# Antibody Fv replacements against a Bacillus heavy-metal-associated domain-containing protein

Target sequence: MDESKLQTGVIKVGGMVTQHDADKVLRALHEVWGVRGAHISLNDSEAIFSYDEKAASYHDFQQAIADIGFKIDQKEGSRDIKS

Starting Fv, with each chain numbered sequentially: VH: EVQLQESGPSLVKPSQTLSLTCSVTGDSITRGYYSWIRKFPGNKLEYMGYIYRGGRTYYHPSLKSRISITRDTSKNQYYLQLNSVTTEDTATYYCARRPIPYWGQGTSVTVSS VL: DIVLTQSPATLSVTPGDSVSLSCRASQSIGYYLHWYQQKSHESPRLLIKYASQSVSGIPSRFSGSGSGTDFTLSINSVETEDFGMYFCQQTYDIPATFGGGTKLEIK

Folding the sequences together gives this model.
């Protein structure tokens, strides 16, 4: 756990306003191979996730969210979130 | 509803190339992970690899020198090519879609002289 | 590769019995463990996803539990159509790997 090469990402998700929307986005994040954890902040309109960079890229998560019909900020990149 | 159907030869000689086709209906093969999985005699399952959005592929390391997964999006088909087969490649081969639980019926392939 | 060890290899029961099947991972895989059933001459059928999440169309007698390294598939009151092979699969790491299977058979 401590020695893993986890990356973290935050995507601003446009059009996600209900818990139903959040559940759809969360499911899409979990479908990306390499995801390690995910949660949704409805208040911030954000999808927050961690992943194994050997298996996935930030772009994979952007694509997964966009494919289910939500808008994303294309300039948002990976962040190292210390938690 | 997504349906997957494998097709290809049932018998391949050692050192030849095994080529299989998966025909997909009910969804675009550009959405999600489209995979090949094989089941050996004795019920051992092996994940072989996938093709994903934009054509990005993943191959199991033990197969990486011999395997190719490709697709034809206009036919909604994707393909397995496994080079230089041996009798150890005898298995039932499945195409499958993740994360929704769609598997083809499987096609039995024997590698024998 | 992450090794999944299923036990027992064979489980003989009478219809109506309740059973538990074990899958143990060689390292922590969080909740990225899925359970499949495969009957003779059929394709694998997903029963439980992400250790404990139900799958639409699967009878409620199937349930899953566990996280990390130790996982259990429970079948409450086995029915005759439940006999067959059961496999666990991890999708935490690449390559995805499967357990060796548990055969559920009639006593």

All structures and binding effects described here came from computational prediction, not from laboratory measurement.

## Trial 1: heavy-chain Y33V and light-chain Y31F

The variant with heavy-chain Y33V (CDR-H1) and light-chain Y31F (CDR-L1) was a weaker predicted binder than the starting design, which served as the template. One replacement removed an aromatic ring and the other a hydroxyl. Neither design had a reliable placement on the target, so contacts could not explain the loss.

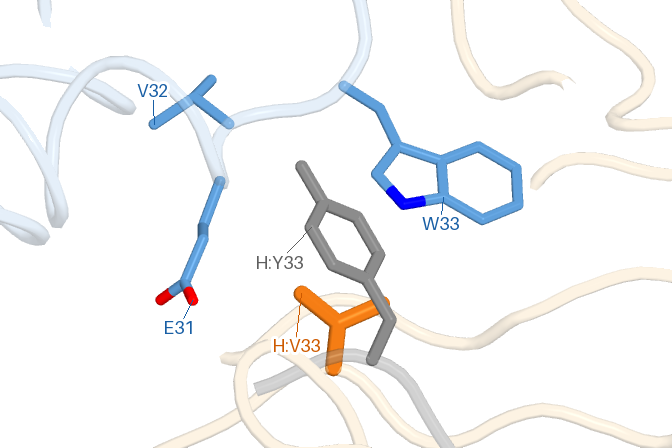
Heavy-chain Y33V near target Glu31, Val32 and Trp33, with the old side chain gray, the new one orange and target residues blue. The close-ups each come from a single predicted structure, whose polar contacts are dashed; only those that persist from model to model count as bonds in the text.

## Trial 2: heavy-chain Y50I

Calculations indicated that heavy-chain Y50I disfavored complex formation. This CDR-H2 replacement traded a flat ring for a branched aliphatic group, but the binding mode remained unresolved, leaving the cause unknown.

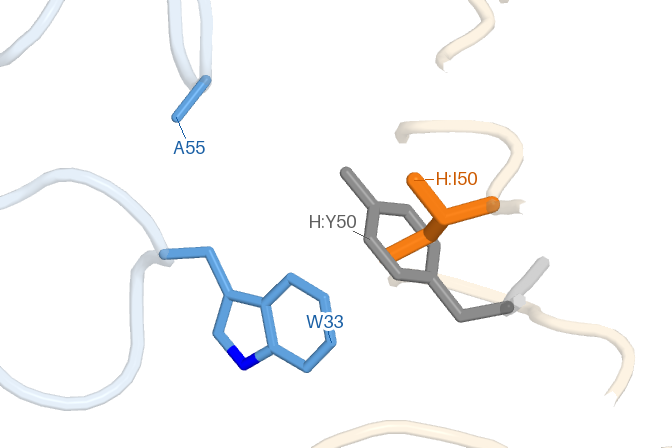
Heavy-chain Y50I with target Trp33 and Ala55.

## Trial 3: light-chain Y92D

For light-chain Y92D, the predicted consequence was a loss in binding. A short, charged side chain replaced an aromatic one in CDR-L3, with no trustworthy contacts before or after to interpret.

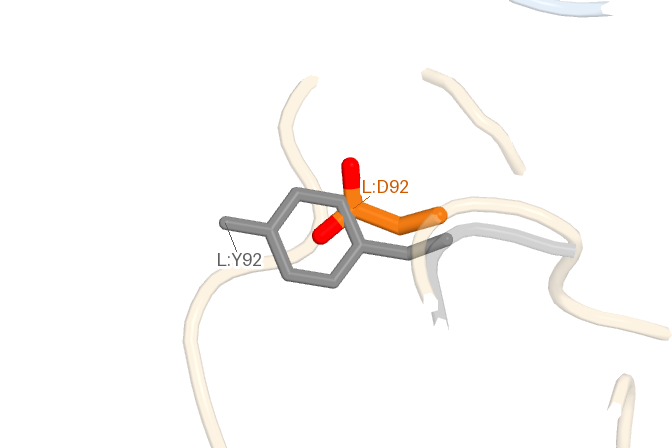
Light-chain Y92D, with the old binder laid onto the new pose and no target residue near enough to draw.

## Trial 4: light-chain Y32T

The light-chain Y32T variant was about equal to the template in predicted binding. Since neither docked convincingly, the tie said little about what this CDR-L1 position needed, and the tyrosine stayed.

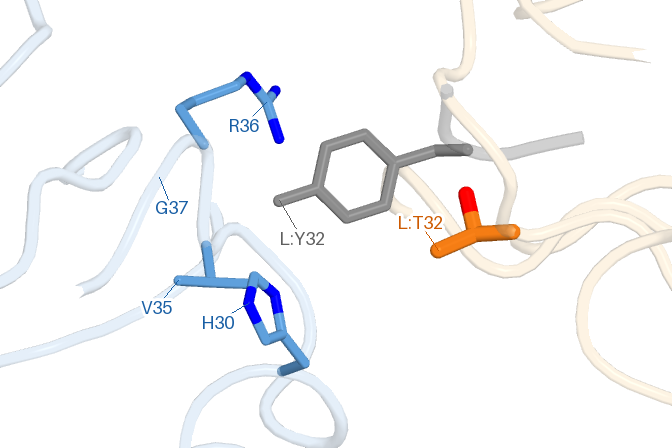
Light-chain Y32T with target His30, Val35, Arg36 and Gly37.

## Trial 5: heavy-chain Y52I

Modelling indicated that heavy-chain Y52I worked against complex formation. Isoleucine lacks both the ring and the hydroxyl of this CDR-H2 tyrosine, but the uncertain placement could not show whether either mattered.

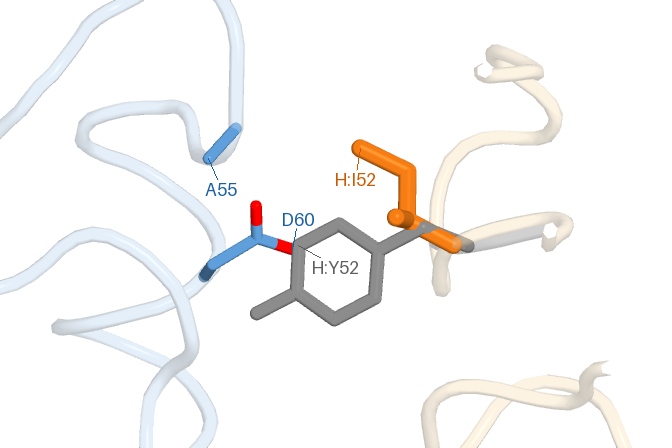
Heavy-chain Y52I with target Ala55 and Asp60, the old binder laid onto the new pose.

## Trial 6: heavy-chain R98V and light-chain Y92E

Together, heavy-chain R98V and light-chain Y92E brought a predicted loss in binding. They removed a positive charge from CDR-H3 and added a negative one to CDR-L3. No dependable complex emerged, and their effects could not be separated.

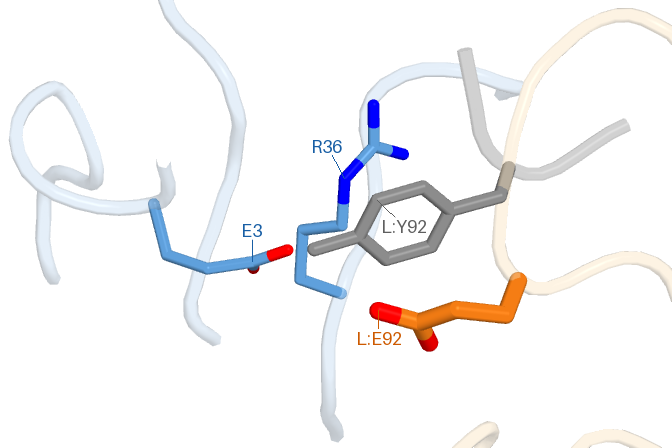
Light-chain Y92E with target Glu3 and Arg36.

## Trial 7: heavy-chain P99K

The heavy-chain P99K variant was a far stronger predicted binder and became the template. With proline at this CDR-H3 position the Fv had no settled placement, whereas with lysine it docked confidently. Lys99 hydrogen-bonded to the backbone of target His30 and Val32, used its own backbone to hydrogen-bond with Glu31, and packed against Glu31, Val32 and Trp33.

These target residues lie where a helix gives way to a loop. Such places often expose backbone carbonyls, which probably suited lysine's long reach and positive tip. Proline offers neither a side-chain donor nor a backbone NH.

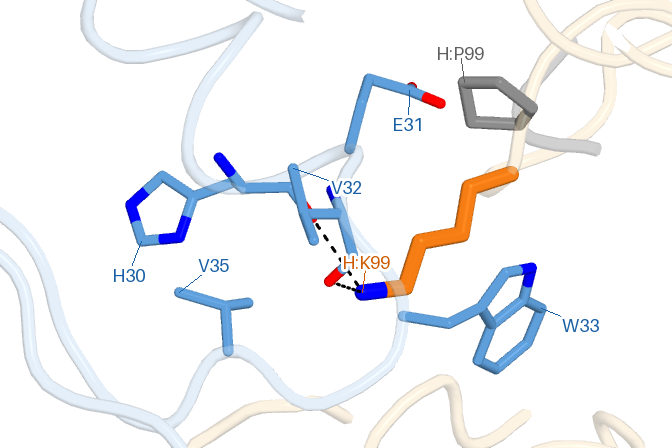
Heavy-chain P99K with target His30, Glu31, Val32, Trp33 and Val35.

## Trial 8: light-chain Y32S and I94D

Calculations indicated that light-chain Y32S with I94D strongly disfavored complex formation. In the template, light-chain Tyr32 had packed against target His30, Val35 and Arg36 and hydrogen-bonded to His30 and the Gly37 backbone, while light-chain Ile94 lay against target Trp33.

The variant no longer docked reliably. Serine probably could not span the tyrosine's contacts, and aspartate is a poor packing partner for an indole ring, but either replacement could have been responsible.

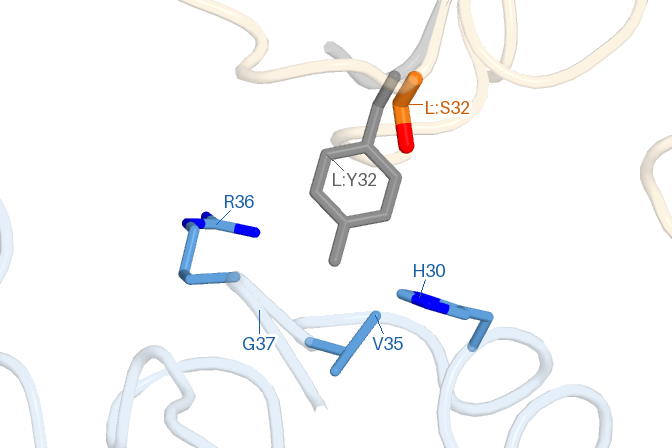
Light-chain Y32S with target His30, Val35, Arg36 and Gly37, the variant laid onto the earlier design's pose.

## Trial 9: heavy-chain K99H

Heavy-chain K99H caused a large predicted loss in binding. Lys99 had gripped the target from His30 to Trp33, and with histidine the defined binding mode disappeared. Histidine can donate hydrogen bonds, but it is shorter, stiffer and mostly uncharged, so it probably could not serve the same backbone groups.

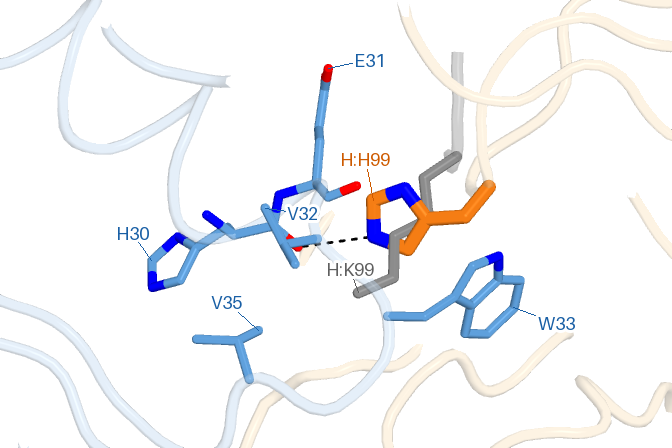
Heavy-chain K99H with target His30, Glu31, Val32, Trp33 and Val35.

## Trial 10: light-chain I94M

The light-chain I94M variant roughly matched the template in predicted binding. Methionine packed against target Trp33 just as isoleucine had, suggesting that this CDR-L3 position tolerated another nonpolar side chain. The template kept isoleucine.

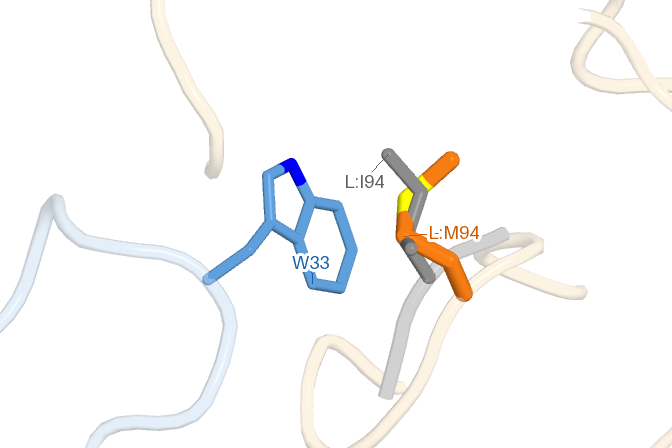
Light-chain I94M with target Trp33.

## Trial 11: heavy-chain Y33R

Modelling indicated that heavy-chain Y33R strongly opposed complex formation. The tyrosine had packed against target Trp33, and with arginine the Fv lost its clear placement. Although arginine can stack on tryptophan, a flexible, charged side chain apparently could not substitute for the ring here.

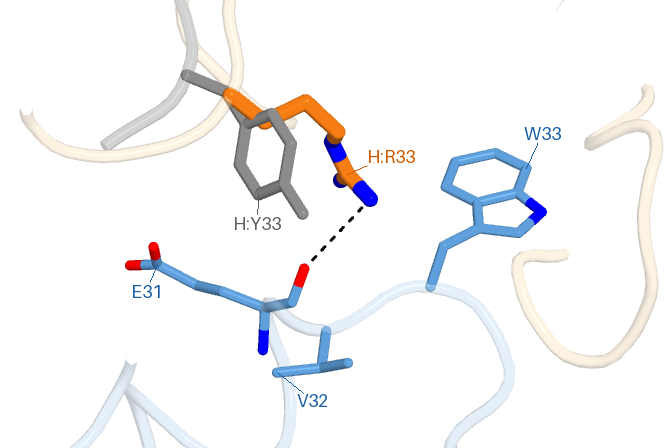
Heavy-chain Y33R with target Glu31, Val32 and Trp33.

## Trial 12: heavy-chain Y50M and light-chain Y92N

Combining heavy-chain Y50M with light-chain Y92N produced a large predicted loss in binding. Heavy-chain Tyr50 had rested against target Trp33. Light-chain Tyr92 had packed on target Arg36 and hydrogen-bonded to it through both backbone and side chain.

The variant had no credible docking. Losing two broad aromatic surfaces was a plausible cause, though their shares were unknown.

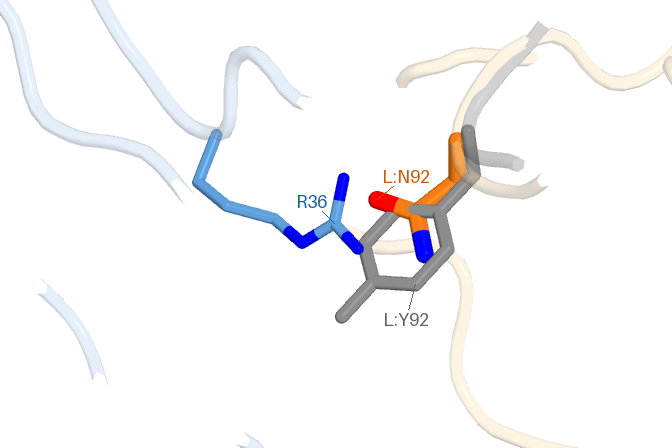
Light-chain Y92N with target Arg36, the variant laid onto the earlier design's pose.

## Trial 13: heavy-chain R56F

The heavy-chain R56F variant was essentially no different from the template in predicted binding. This CDR-H2 arginine had only grazed target Asp60, and phenylalanine made no consistent contact. There was apparently little to lose here in this template, and arginine stayed.

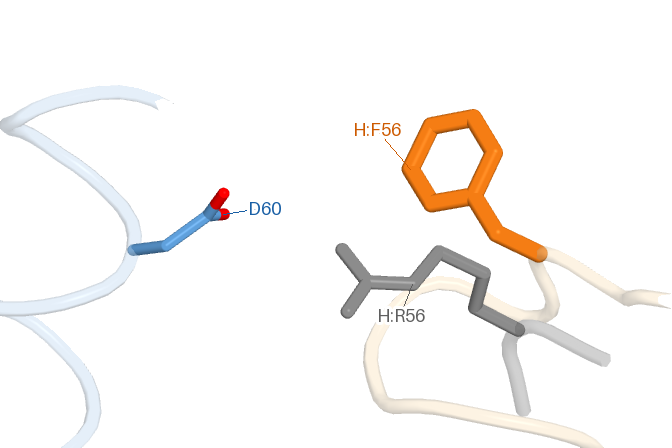
Heavy-chain R56F with target Asp60.

## Trial 14: heavy-chain R53Y and light-chain Y92F

Calculations indicated that heavy-chain R53Y with light-chain Y92F favored complex formation, and both entered the template. In CDR-H2, Arg53 had packed on target Asp67 and formed a salt bridge with it. Tyr53 instead packed against Gln63 on the same helix, while heavy-chain Arg31 gained contact with Asp67.

Light-chain Phe92 gave up the side-chain hydrogen bond to target Arg36 but kept the packing and backbone hydrogen bond. Light-chain Tyr32 stopped packing on Arg36. Exposed polar interactions compete with water, which may explain why those lost were expendable, but neither replacement could be credited alone.

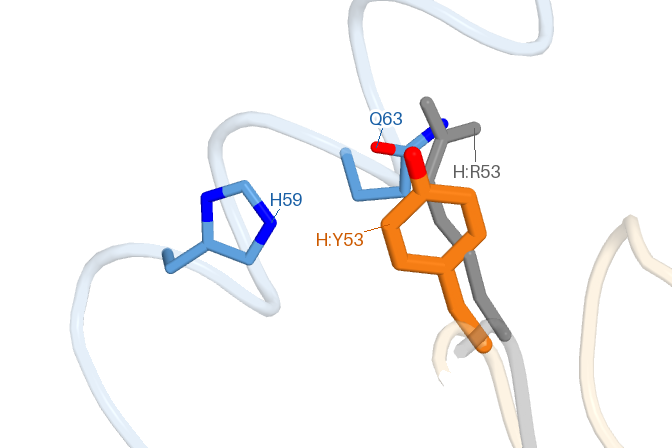
Heavy-chain R53Y with target His59 and Gln63, the old binder laid onto the new pose.

## Trial 15: light-chain I94L

Light-chain I94L gave a large predicted gain in binding and was carried forward. Both isomers packed against target Trp33, so the contacts did not explain the size of the effect. Leucine branches one carbon farther from the backbone and may have fitted the indole better. Since methionine had brought no gain in an earlier template, shape seemed to matter beyond hydrophobicity.

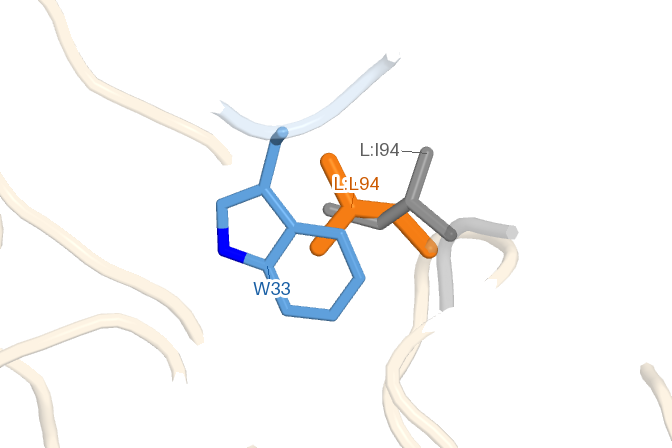
Light-chain I94L with target Trp33.

## Trial 16: heavy-chain Y52N and light-chain D93Q

The variant with heavy-chain Y52N and light-chain D93Q was a far weaker predicted binder than the template. Heavy-chain Tyr52 had only brushed target Val32 and Asp60, and asparagine gained a hydrogen bond to Asp60. Light-chain Asp93 had formed a salt bridge with target Arg36, despite lying near the similarly charged target Asp52. Glutamine made only a glancing contact with Trp33.

The new hydrogen bond and relief from repulsion evidently did not compensate. Losing the salt bridge was a likely cause, though removing the tyrosine ring may also have contributed.

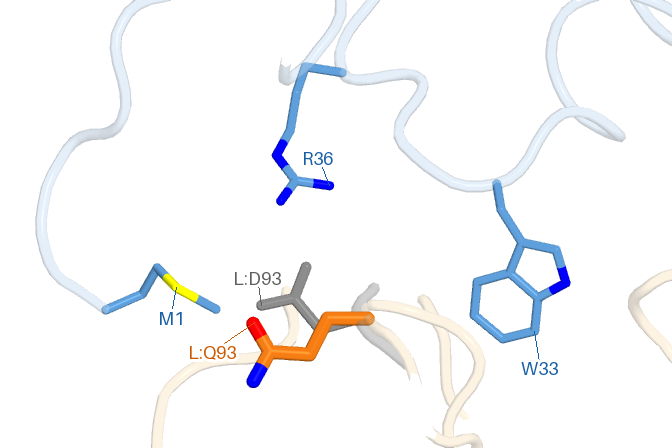
Light-chain D93Q with target Met1, Trp33 and Arg36.

## Trial 17: heavy-chain Y53T

Modelling indicated that heavy-chain Y53T disfavored complex formation. In the current template, Tyr53 packed across target His59, Asp60 and Gln63 and hydrogen-bonded to Asp60. Threonine kept only the Gln63 packing and formed a hydrogen bond to Asp67.

Heavy-chain Tyr52 gained contact with Gln63, but heavy-chain Tyr33 lost its packing on target Val32 and its hydrogen bond to the target Trp33 backbone. The smaller residue probably covered the helix less well and let neighboring loops shift.

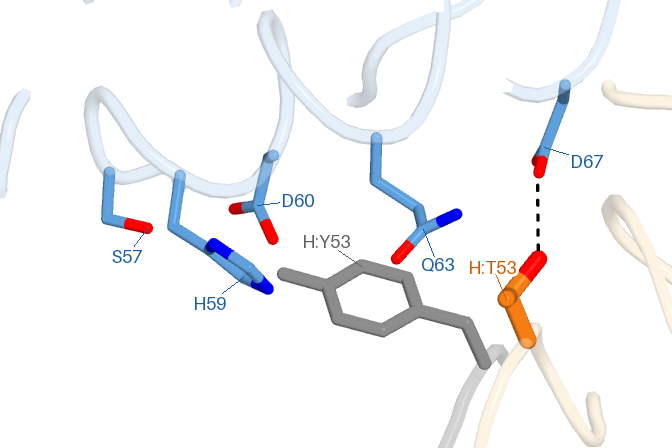
Heavy-chain Y53T with target Ser57, His59, Asp60, Gln63 and Asp67.

## Trial 18: heavy-chain G54D

For heavy-chain G54D, the predicted consequence was a large loss in binding. The CDR-H2 glycine had made no lasting target contact, whereas aspartate brought a negative charge near target Asp60. Repulsion was a plausible explanation, as was strain in a turn that needed glycine's backbone freedom.

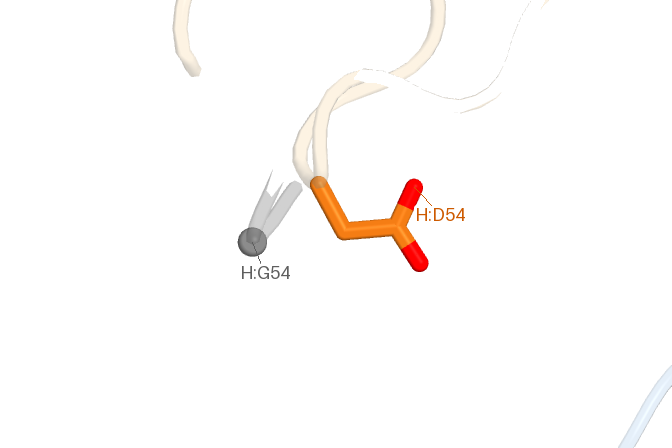
Heavy-chain G54D, with no target residue near enough to draw.

## The final design and what this target wants

The best design carried heavy-chain R53Y and P99K with light-chain Y92F and I94L. It had a confidently modelled interface and far better predicted binding than the start.

Final sequence: VH: EVQLQESGPSLVKPSQTLSLTCSVTGDSITRGYYSWIRKFPGNKLEYMGYIYYGGRTYYHPSLKSRISITRDTSKNQYYLQLNSVTTEDTATYYCARRKIPYWGQGTSVTVSS VL: DIVLTQSPATLSVTPGDSVSLSCRASQSIGYYLHWYQQKSHESPRLLIKYASQSVSGIPSRFSGSGSGTDFTLSINSVETEDFGMYFCQQTFDLPATFGGGTKLEIK

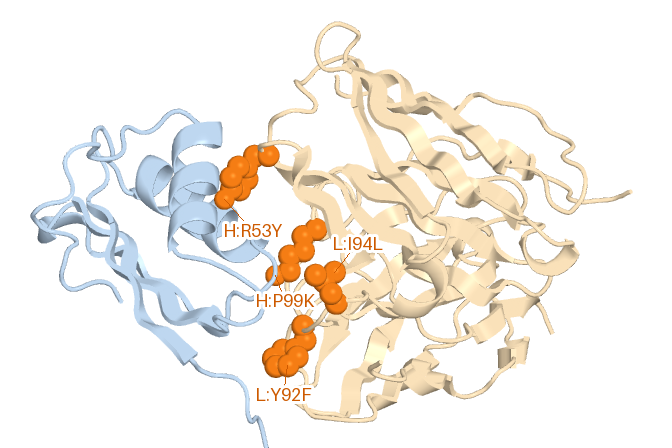
The whole final complex, with the target pale blue, the binder pale orange and side chains differing from the start as orange spheres.

The predictions favored a long, positive hydrogen-bond donor at heavy-chain 99, where lysine engaged the target backbone at His30 and Val32. Next to it, target Trp33 formed the center of the interface, contacted by heavy-chain Tyr33, Tyr50 and Lys99 and light-chain Thr91, Leu94 and Ala96. The preferred choices there were the two tyrosine rings and, at light-chain 94, leucine.

On one flank, the models favored an aromatic residue at light-chain 92 and aspartate at 93 against target Arg36, with light-chain Tyr32 on Val35, although this evidence came mainly from paired replacements. On the other, they favored heavy-chain Tyr53 across target His59, Asp60 and Gln63. Heavy-chain Arg31 touched Asp67 and Arg56 formed a salt bridge with Asp60, though Arg56 had been replaceable earlier.

The predictions argued against proline or histidine at heavy-chain 99, arginine at heavy-chain 33, threonine at heavy-chain 53 and a negative charge at heavy-chain 54, close to the target's acidic helix.